# Designing a nanobody against a homeobox domain-containing protein

The target is a homeobox domain-containing protein from Acanthoscelides obtectus, possibly a single domain of it: MVLIYVSAPKTSNRRSRKPGLDRKPRQAYSAKQLERLETEFKLDKYLSVSKRMELSKALNLTEVQIKTWFQNRRTKWKKQLTTRLIQ

The starting nanobody, numbered sequentially along the chain, is: DVQLVESGGGLVQAGGSLGLSCAASGTTFGNNAVGWYRQAPGKQREMVATSVDFDLILYADSAKGRFTISRDNAKNTVYLQMNSLKPEDTAVYYCNYVEMINDDNLERYWGQGTQVTVSS

Here is the predicted structure of the unmutated complex.
């Protein structure tokens, strides 16, 4: 079978096909959820198991959502530090 | 009261090695940034190497491949192993600790410095 022309429509490539799981963030957090997450992050950049469970119950978020939020927040924190250290 | 005390400086021939250490009191390094800067005569102080958290290390181009930073949080100490030293590495070496107080503020702490002199 021979393709005579470039016939593939771009519509089939609109979505990412990265290997593994698609790591889309959870939908927007409420202001109260964000305030509490930022407060806890200022106290400790890494969560204990007990604190993650506490936050999950208090904020009505899964432990995975909280773990992922902290992972992303640490990345931002390291970028902020790096920028200031290089200057 | 945060204090940083460097040691290990001295006089060494070109091509030689020195190990620096910096012990902190009044705080713990934790996940914060700790590292080494240097100031040569007539030059501005420059970063040499910095360790952030357990997994991020930054080196100046002049240090890459010759210097190795390491930290021991249990001893609250940071180290700089300097190999293949050149006369251009002659400087006062300063331990630096940086702590983010909040999103907008950080504190910097410096040691008194230790002299490294590399003779040809």
């Amino acid at each position: 079978m021979v393709l005579i022309y470039v016939s593939a429509p771009k519509t089939s490539n609109r979505r990412s096909r990265k290997p593994g799981l698609d790591r889309k963030p959870r939908q927007a957090y409420s202001a109260k959820q964000l305030e509490r997450l930022e407060t806890e992050f200022k106290l400790d950049k890494y969560l204990s198991v007990s604190k993650r469970m506490e936050l999950s119950k208090a904020l009505n978020l899964t432990e995975v959502q909280i773990k992922t939020w902290f992972q992303n927040r640490r990345t931002k924190w390291k970028k902020q530090l790096t920028t200031r250290l290089i200057q | 009261d945060v204090q940083l005390v460097e040691s290990g400086g001295g006089l060494v021939q070109a091509g030689g090695s020195l190990g620096l250490s910096c012990a902190a009191s009044g705080t713990t390094f934790g996940n914060n940034a700790v590292g080494w800067y240097r100031q040569a005569p007539g030059k501005q102080r420059e970063m040499v190497a910095t360790s952030v958290d357990f997994d991020l290390i930054l080196y100046a181009d002049s240090a890459k491949g010759r210097f190795t930073i390491s930290r021991d949080n249990a001893k609250n100490t940071v180290y700089l192993q300097m190999n293949s030293l050149k006369p251009e590495d002659t400087a006062v070496y300063y331990c630096n600790y940086v702590e983010m107080i909040n999103d907008d503020n950080l504190e910097r702490y410096w040691g008194q410095g230790t002299q490294v002199t590399v003779s040809s």

Every structure here is computed, and every verdict on binding comes from a predicted interface rather than a measurement.

## Design 1: I57L

There is reason to expect that I57L weakens binding relative to the baseline, initially the starting nanobody. Neither side chain holds a steady contact from this CDR2 position, so any effect is probably indirect. The binder's N31 leaves target W77, and T50 takes over from A33 against target L85.

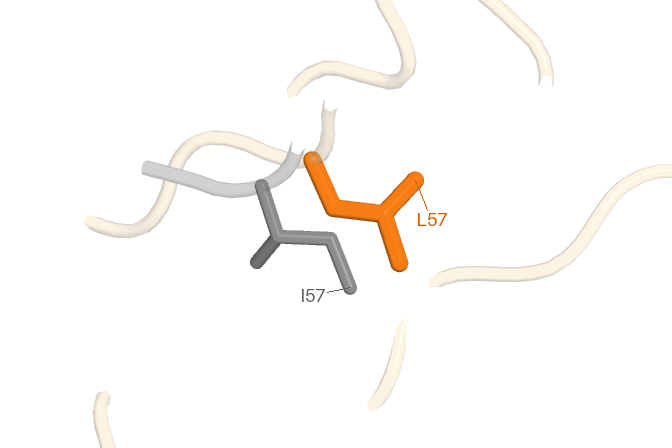
I57L, with the old side chain gray and the new one orange; target residues, blue in these close-ups, are too distant to appear here. Throughout, dashed lines are the polar contacts of just the one model drawn; the description keeps to bonds found in a majority of the models.

## Design 2: A33G/M100L

Introduced into the baseline, A33G/M100L produces a predicted loss in binding. Beforehand, A33 in CDR1 rests on target L85, and M100 in CDR3 lies against target W77 and L81. Both replacements trim this hydrophobic surface, but the variant cannot be placed reliably, and their effects cannot be separated.

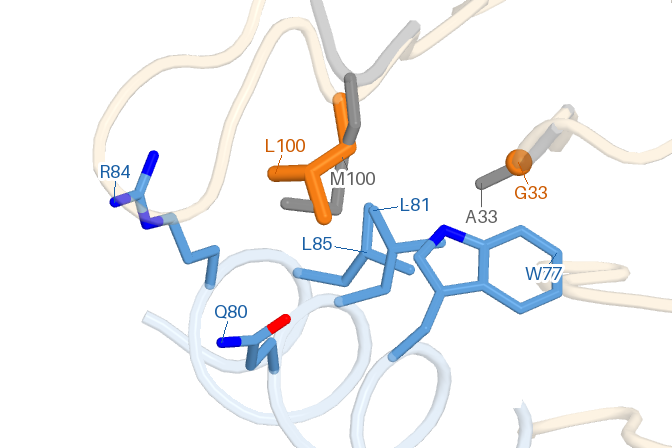
A33G/M100L laid onto the earlier pose, with target W77, L81 and L85.

## Design 3: L56Y/N105I

The L56Y/N105I variant is predicted to bind less tightly than the baseline. L56 in CDR2 only grazes target K78 and T82, and N105 in CDR3 just reaches target R84. Such light contacts do little to explain the loss, and the variant's position is uncertain.

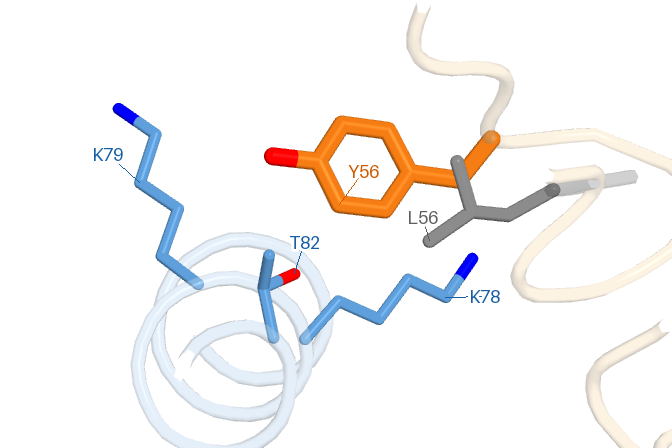
L56Y near target K78, K79 and T82.

## Design 4: A33G

The A33G variant shows sharply reduced binding in the prediction, with no dependable pose. Glycine removes the methyl group that meets target L85 and loosens the backbone, either of which could matter in the starting design.

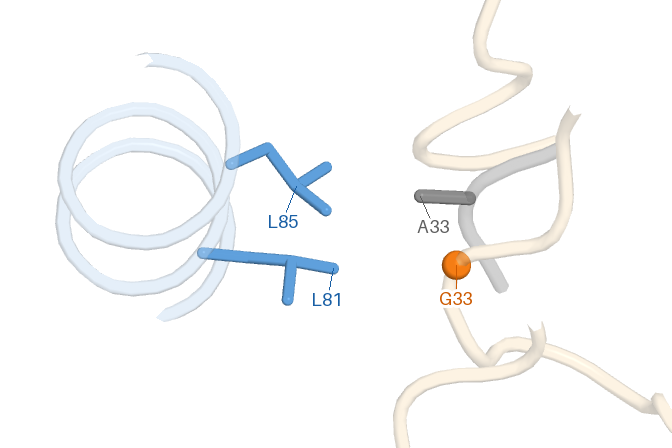
A33G beside target L81 and L85.

## Design 5: D103Y/L106S

After D103Y/L106S, the computed affinity is much lower. In the baseline's CDR3, D103 forms a salt bridge with target R73, and L106 leans on target R84. Tyrosine lacks the charge and serine the hydrophobic reach, so either could contribute, though the variant's placement is unresolved.

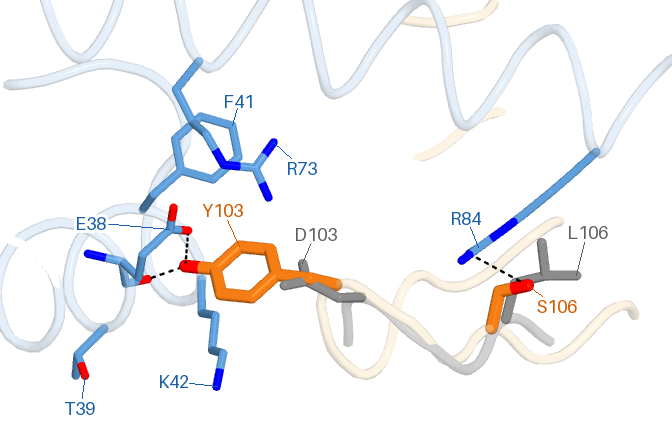
D103Y/L106S with target residues including E38, R73 and R84.

## Design 6: L56N

L56N modifies the binder's CDR2, and its predicted affinity falls steeply, leaving no credible pose. That is a lot for a leucine that only brushes target K78 and T82. Since the tyrosine-containing variant also loses, I suspect an aliphatic side chain suits this spot, perhaps by supporting the loop.

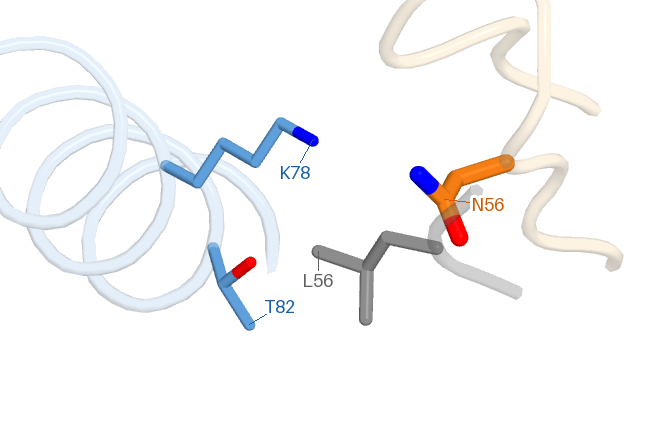
L56N near target K78 and T82.

## Design 7: D53G/R108Q

We can expect D53G/R108Q to weaken binding. D53 in CDR2 hydrogen-bonds to target Y46, pairs with target K78 and nestles against both, along with W77. R108 in CDR3 hydrogen-bonds to the backbone of target R84. Glycine discards the acidic side chain and glutamine shortens the other's reach, but the pose is too doubtful to apportion the loss.

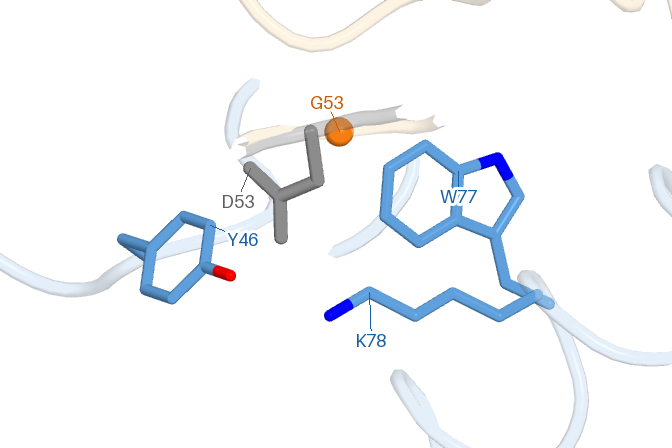
D53G laid onto the earlier pose, with target Y46, W77 and K78.

## Design 8: D53F/D55E

Placed in the baseline, D53F/D55E brings a large predicted loss in binding. Both CDR2 aspartates originally form salt bridges with target K78. Phenylalanine offers neither charge nor a hydrogen bond to target Y46, while glutamate keeps the charge on a longer arm. Disruption of this polar cluster is plausible, although no trustworthy pose confirms it.

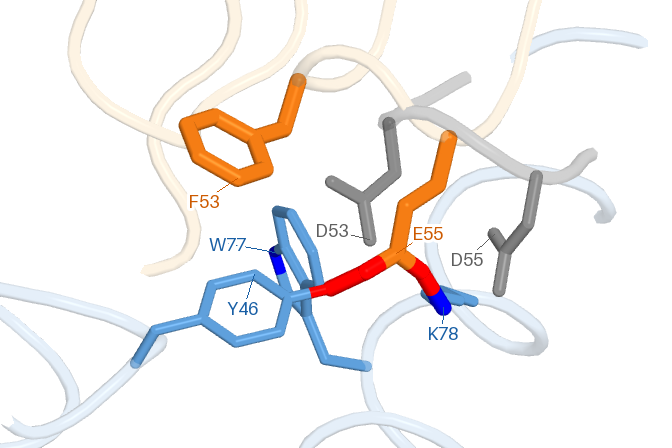
D53F/D55E with target Y46, W77 and K78.

## Design 9: N31D/F54V

The N31D/F54V variant binds far less tightly than the baseline in the model and finds no convincing orientation. N31 in CDR1 originally sits against target Y46 and W77, and F54 in CDR2 against the same tyrosine. Aspartate adds a negative charge and valine removes a ring; either might unsettle this aromatic patch.

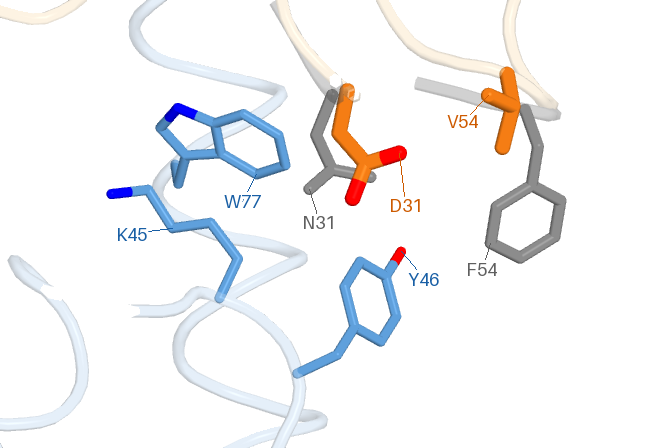
N31D/F54V laid onto the earlier pose, with target K45, Y46 and W77.

## Design 10: G30R/A33G

The G30R/A33G variant shows improved predicted binding and becomes the baseline. Where G30 had no steady contact, R30 reaches from CDR1 to form a salt bridge with target D44. G33 gives up target L85 and only skims L81.

The interface also rearranges. The binder's M47 and T50 settle on target L85, and V52 on target K78, while N31 leaves target Y46 and W77 and framework Y37 loses its hydrogen bond to the target L85 backbone. Because A33G alone fares so poorly, the arginine probably drives the gain, though it is tested only alongside the glycine.

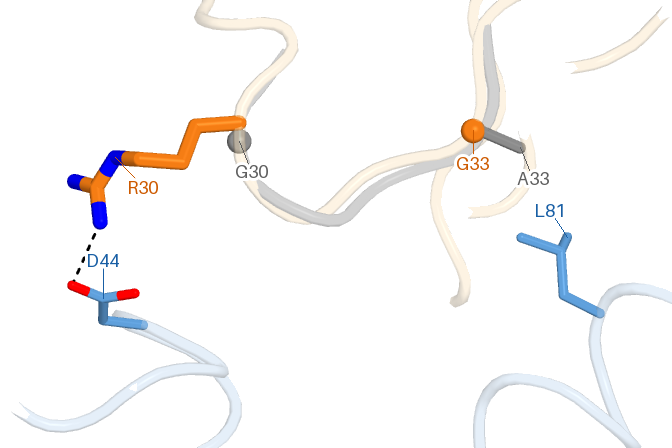
G30R/A33G with target D44 and L81, the old binder laid onto the new pose.

## Design 11: R30K/T50L

After R30K/T50L, the modelled affinity is far lower, and the pose is unreliable. Lysine keeps the charge that pairs with target D44 but lacks arginine's broad hydrogen-bonding head. Leucine adds bulk in CDR2, where T50 already meets target L85. Either could be responsible.

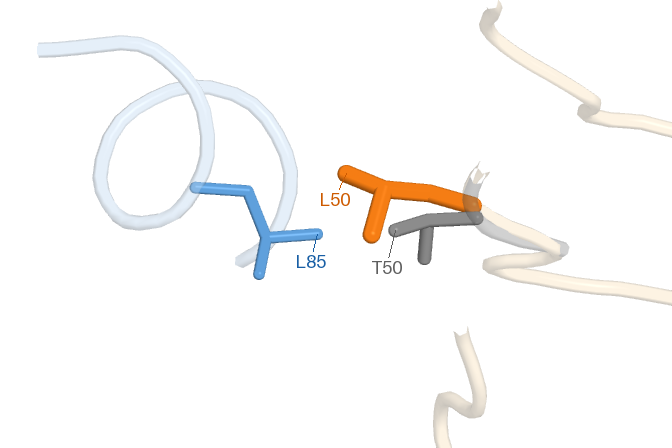
T50L laid onto the earlier pose, beside target L85.

## Design 12: G33V/T50I

With G33V/T50I in the binder, predicted affinity drops a long way. The baseline's G33 lies just within reach of target L81, and T50 touches target L85. Both replacements add bulk facing these helix leucines, so crowding is a reasonable guess, without a firm pose to check it.

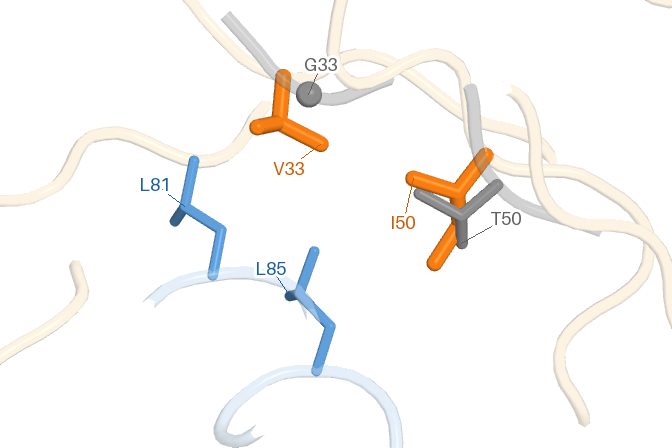
G33V/T50I facing target L81 and L85.

## Design 13: T50L/L106M

There is reason to expect much weaker binding from T50L/L106M, which again cannot be positioned with confidence. Methionine puts a more flexible chain where L106 rests on target R84. Every design enlarging the binder's T50 loses heavily, which suggests little room beside target L85, but each carries a second replacement.

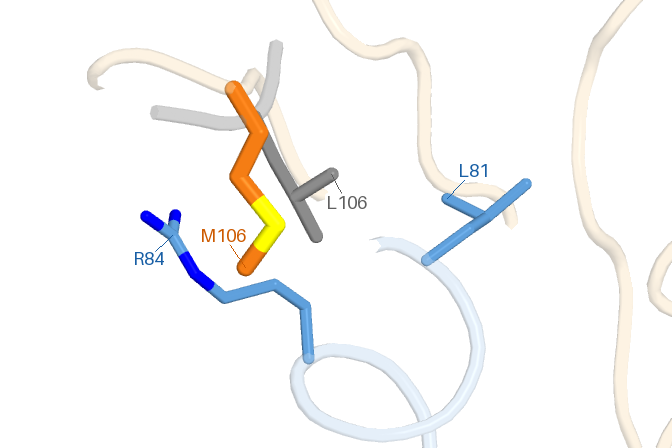
L106M near target L81 and R84.

## Design 14: I57L

Introduced into the current baseline, I57L produces no net change in predicted binding and is not kept. I57 has no steady contact, whereas L57 makes a backbone-to-backbone hydrogen bond with S7 in a target strand. Meanwhile, the binder's D103 loses its salt bridge with target R73, and the two changes may offset each other.

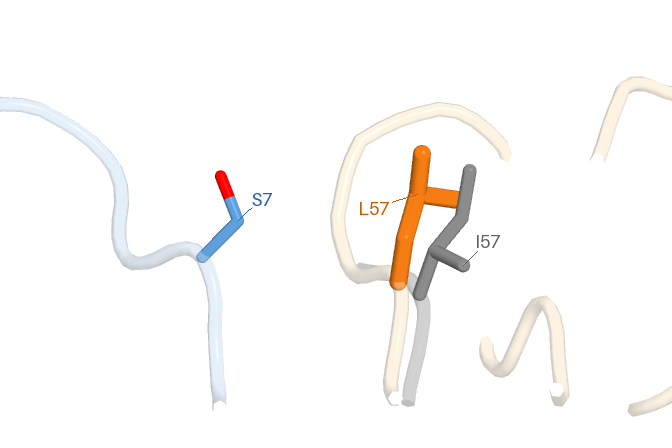
I57L beside target S7.

## Design 15: F54P

The F54P variant is expected to bind less tightly than the baseline. Proline loses the ring's contact with target Y46, and the neighbouring binder residue D53 loses both its hydrogen bond and its packing there. The binder's L58 replaces M47 against target L85. Proline's constrained backbone may be pulling CDR2 out of shape.

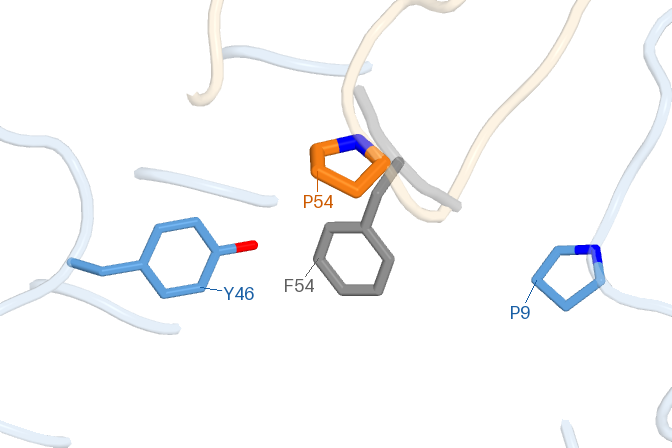
F54P with target P9 and Y46.

## Design 16: F54V

The F54V variant shows essentially unchanged binding in the prediction, so the baseline stands. Valine also loses target Y46, but D53 keeps its hold. The binder's N31 gains packing on target D44 and a backbone hydrogen bond to K45, and L58 reaches target L85. The ring thus looks dispensable in this baseline, so proline's cost probably comes from disturbing D53.

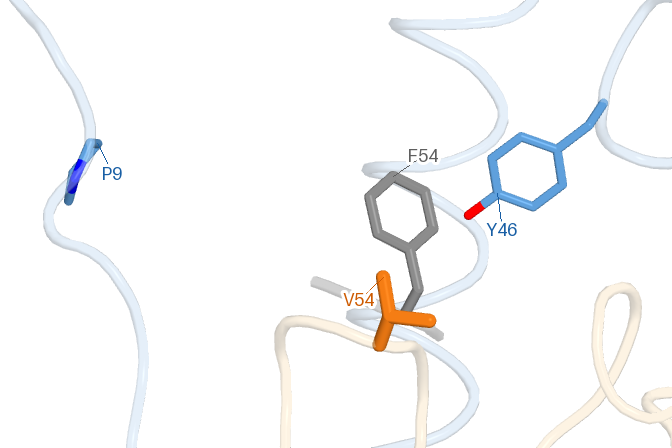
F54V with target P9 and Y46.

## Design 17: Y59I

After Y59I, the predicted affinity is higher, and this design becomes the baseline. The CDR2 tyrosine has no steady contact, and isoleucine only brushes target V2, L3 and I4. Next door, the binder's L58 gains packing on target L85. A smaller aliphatic residue may let this stretch settle against the hydrophobic N-terminus, although such light contacts explain the gain only partly.

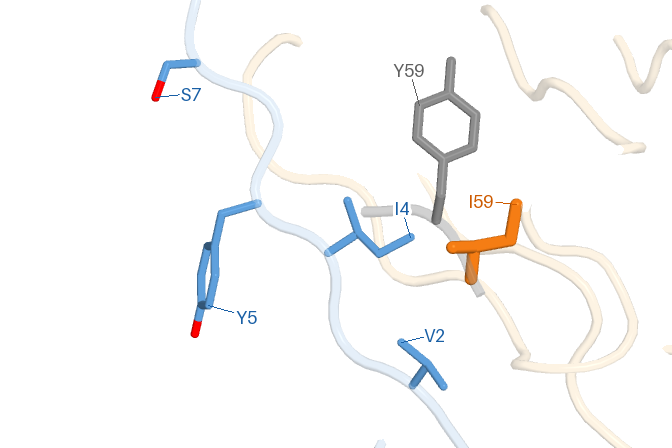
Y59I near target V2, I4, Y5 and S7.

## Design 18: T28N/M100L

T28N/M100L alters CDR1 and CDR3, and the computed affinity rises, making this the baseline. T28 has no steady contact, while the amide of N28 hydrogen-bonds to the backbone of target L43. L100 covers target W77, Q80 and L81, just as methionine does.

Elsewhere, the binder's N31 gains a hydrogen bond to target D44 and L106 reaches target L85, while D103 loses a hydrogen bond to target Q80. The new CDR1 bonds are a tempting explanation, but neither replacement is tested alone.

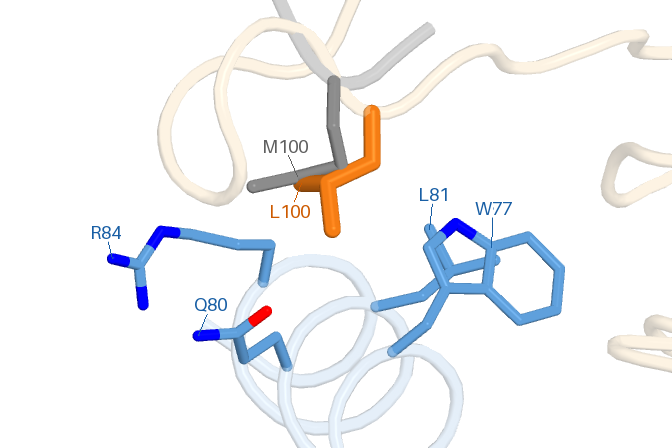
M100L against target W77, Q80, L81 and R84.

## Design 19: I57L/L106I

We can expect I57L/L106I to leave binding about where it is, and it is not kept. I57 grazes target Y5, V6 and S7, whereas L57 forms a backbone-to-backbone hydrogen bond with Y5. I106 keeps target R84 but lets go of L85, and the binder's D53 slips off target W77. The gain and losses may cancel.

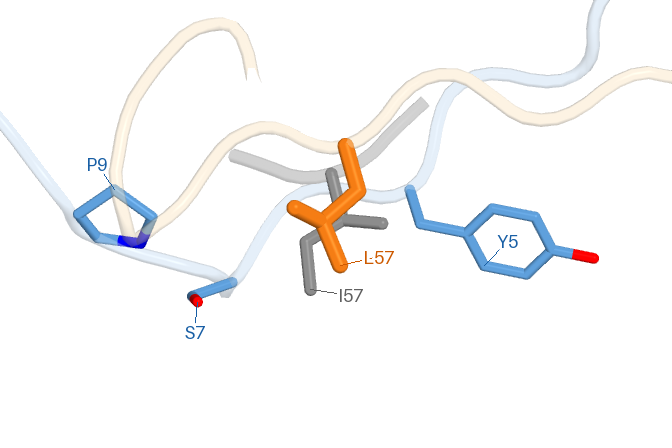
I57L near target Y5, S7 and P9.

## The final design

The best is design 18, which carries T28N/G30R/A33G/Y59I/M100L. It is predicted to bind far better than the starting nanobody, with moderate confidence in the modelled interface.

Its sequence is: DVQLVESGGGLVQAGGSLGLSCAASGTNFRNNGVGWYRQAPGKQREMVATSVDFDLILIADSAKGRFTISRDNAKNTVYLQMNSLKPEDTAVYYCNYVELINDDNLERYWGQGTQVTVSS

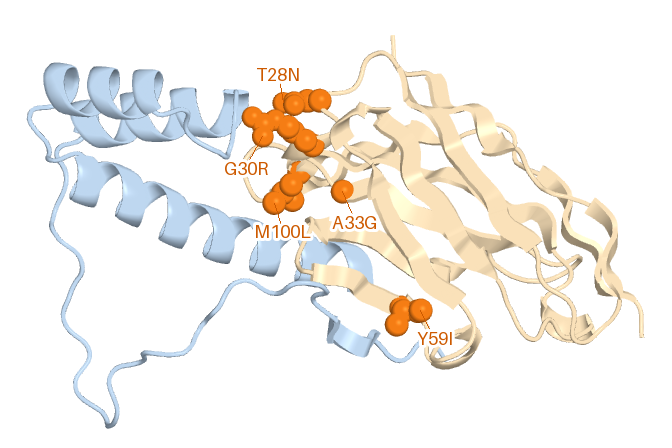
The final complex, with the target pale blue, the binder pale orange and the side chains that differ from the start as orange spheres.

## What this target wants from a binder

The predictions favor hydrophobic cover for the target helix carrying W77, L81 and L85, supplied by the binder's M47, V52, L58, V98, L100 and L106. Binder L56 and L58 also reach V6 and I4, respectively, in the target's strand, and isoleucine is preferred over tyrosine at binder position 59.

Around that surface, they favor complementary charges and hydrogen bonds. The target's L43–K45 loop takes arginine at binder position 30, paired with D44, and neutral amides at 28 and 31. Binder D53 hydrogen-bonds to target Y46, while D55, D103 and D104 pair with target K78, R73 and R84, respectively. D103 also sits near the like charge of target E38, a possible liability.

The predictions discourage proline at binder position 54, although valine is tolerated once G30R/A33G is present. They also discourage asparagine at 56, and glycine at 33 without R30. Enlarging T50 or removing the charge of D53 or D103 looks risky, though that evidence comes only from paired replacements. Leucine at 57 brings no predicted gain in any design, even when it adds a backbone hydrogen bond.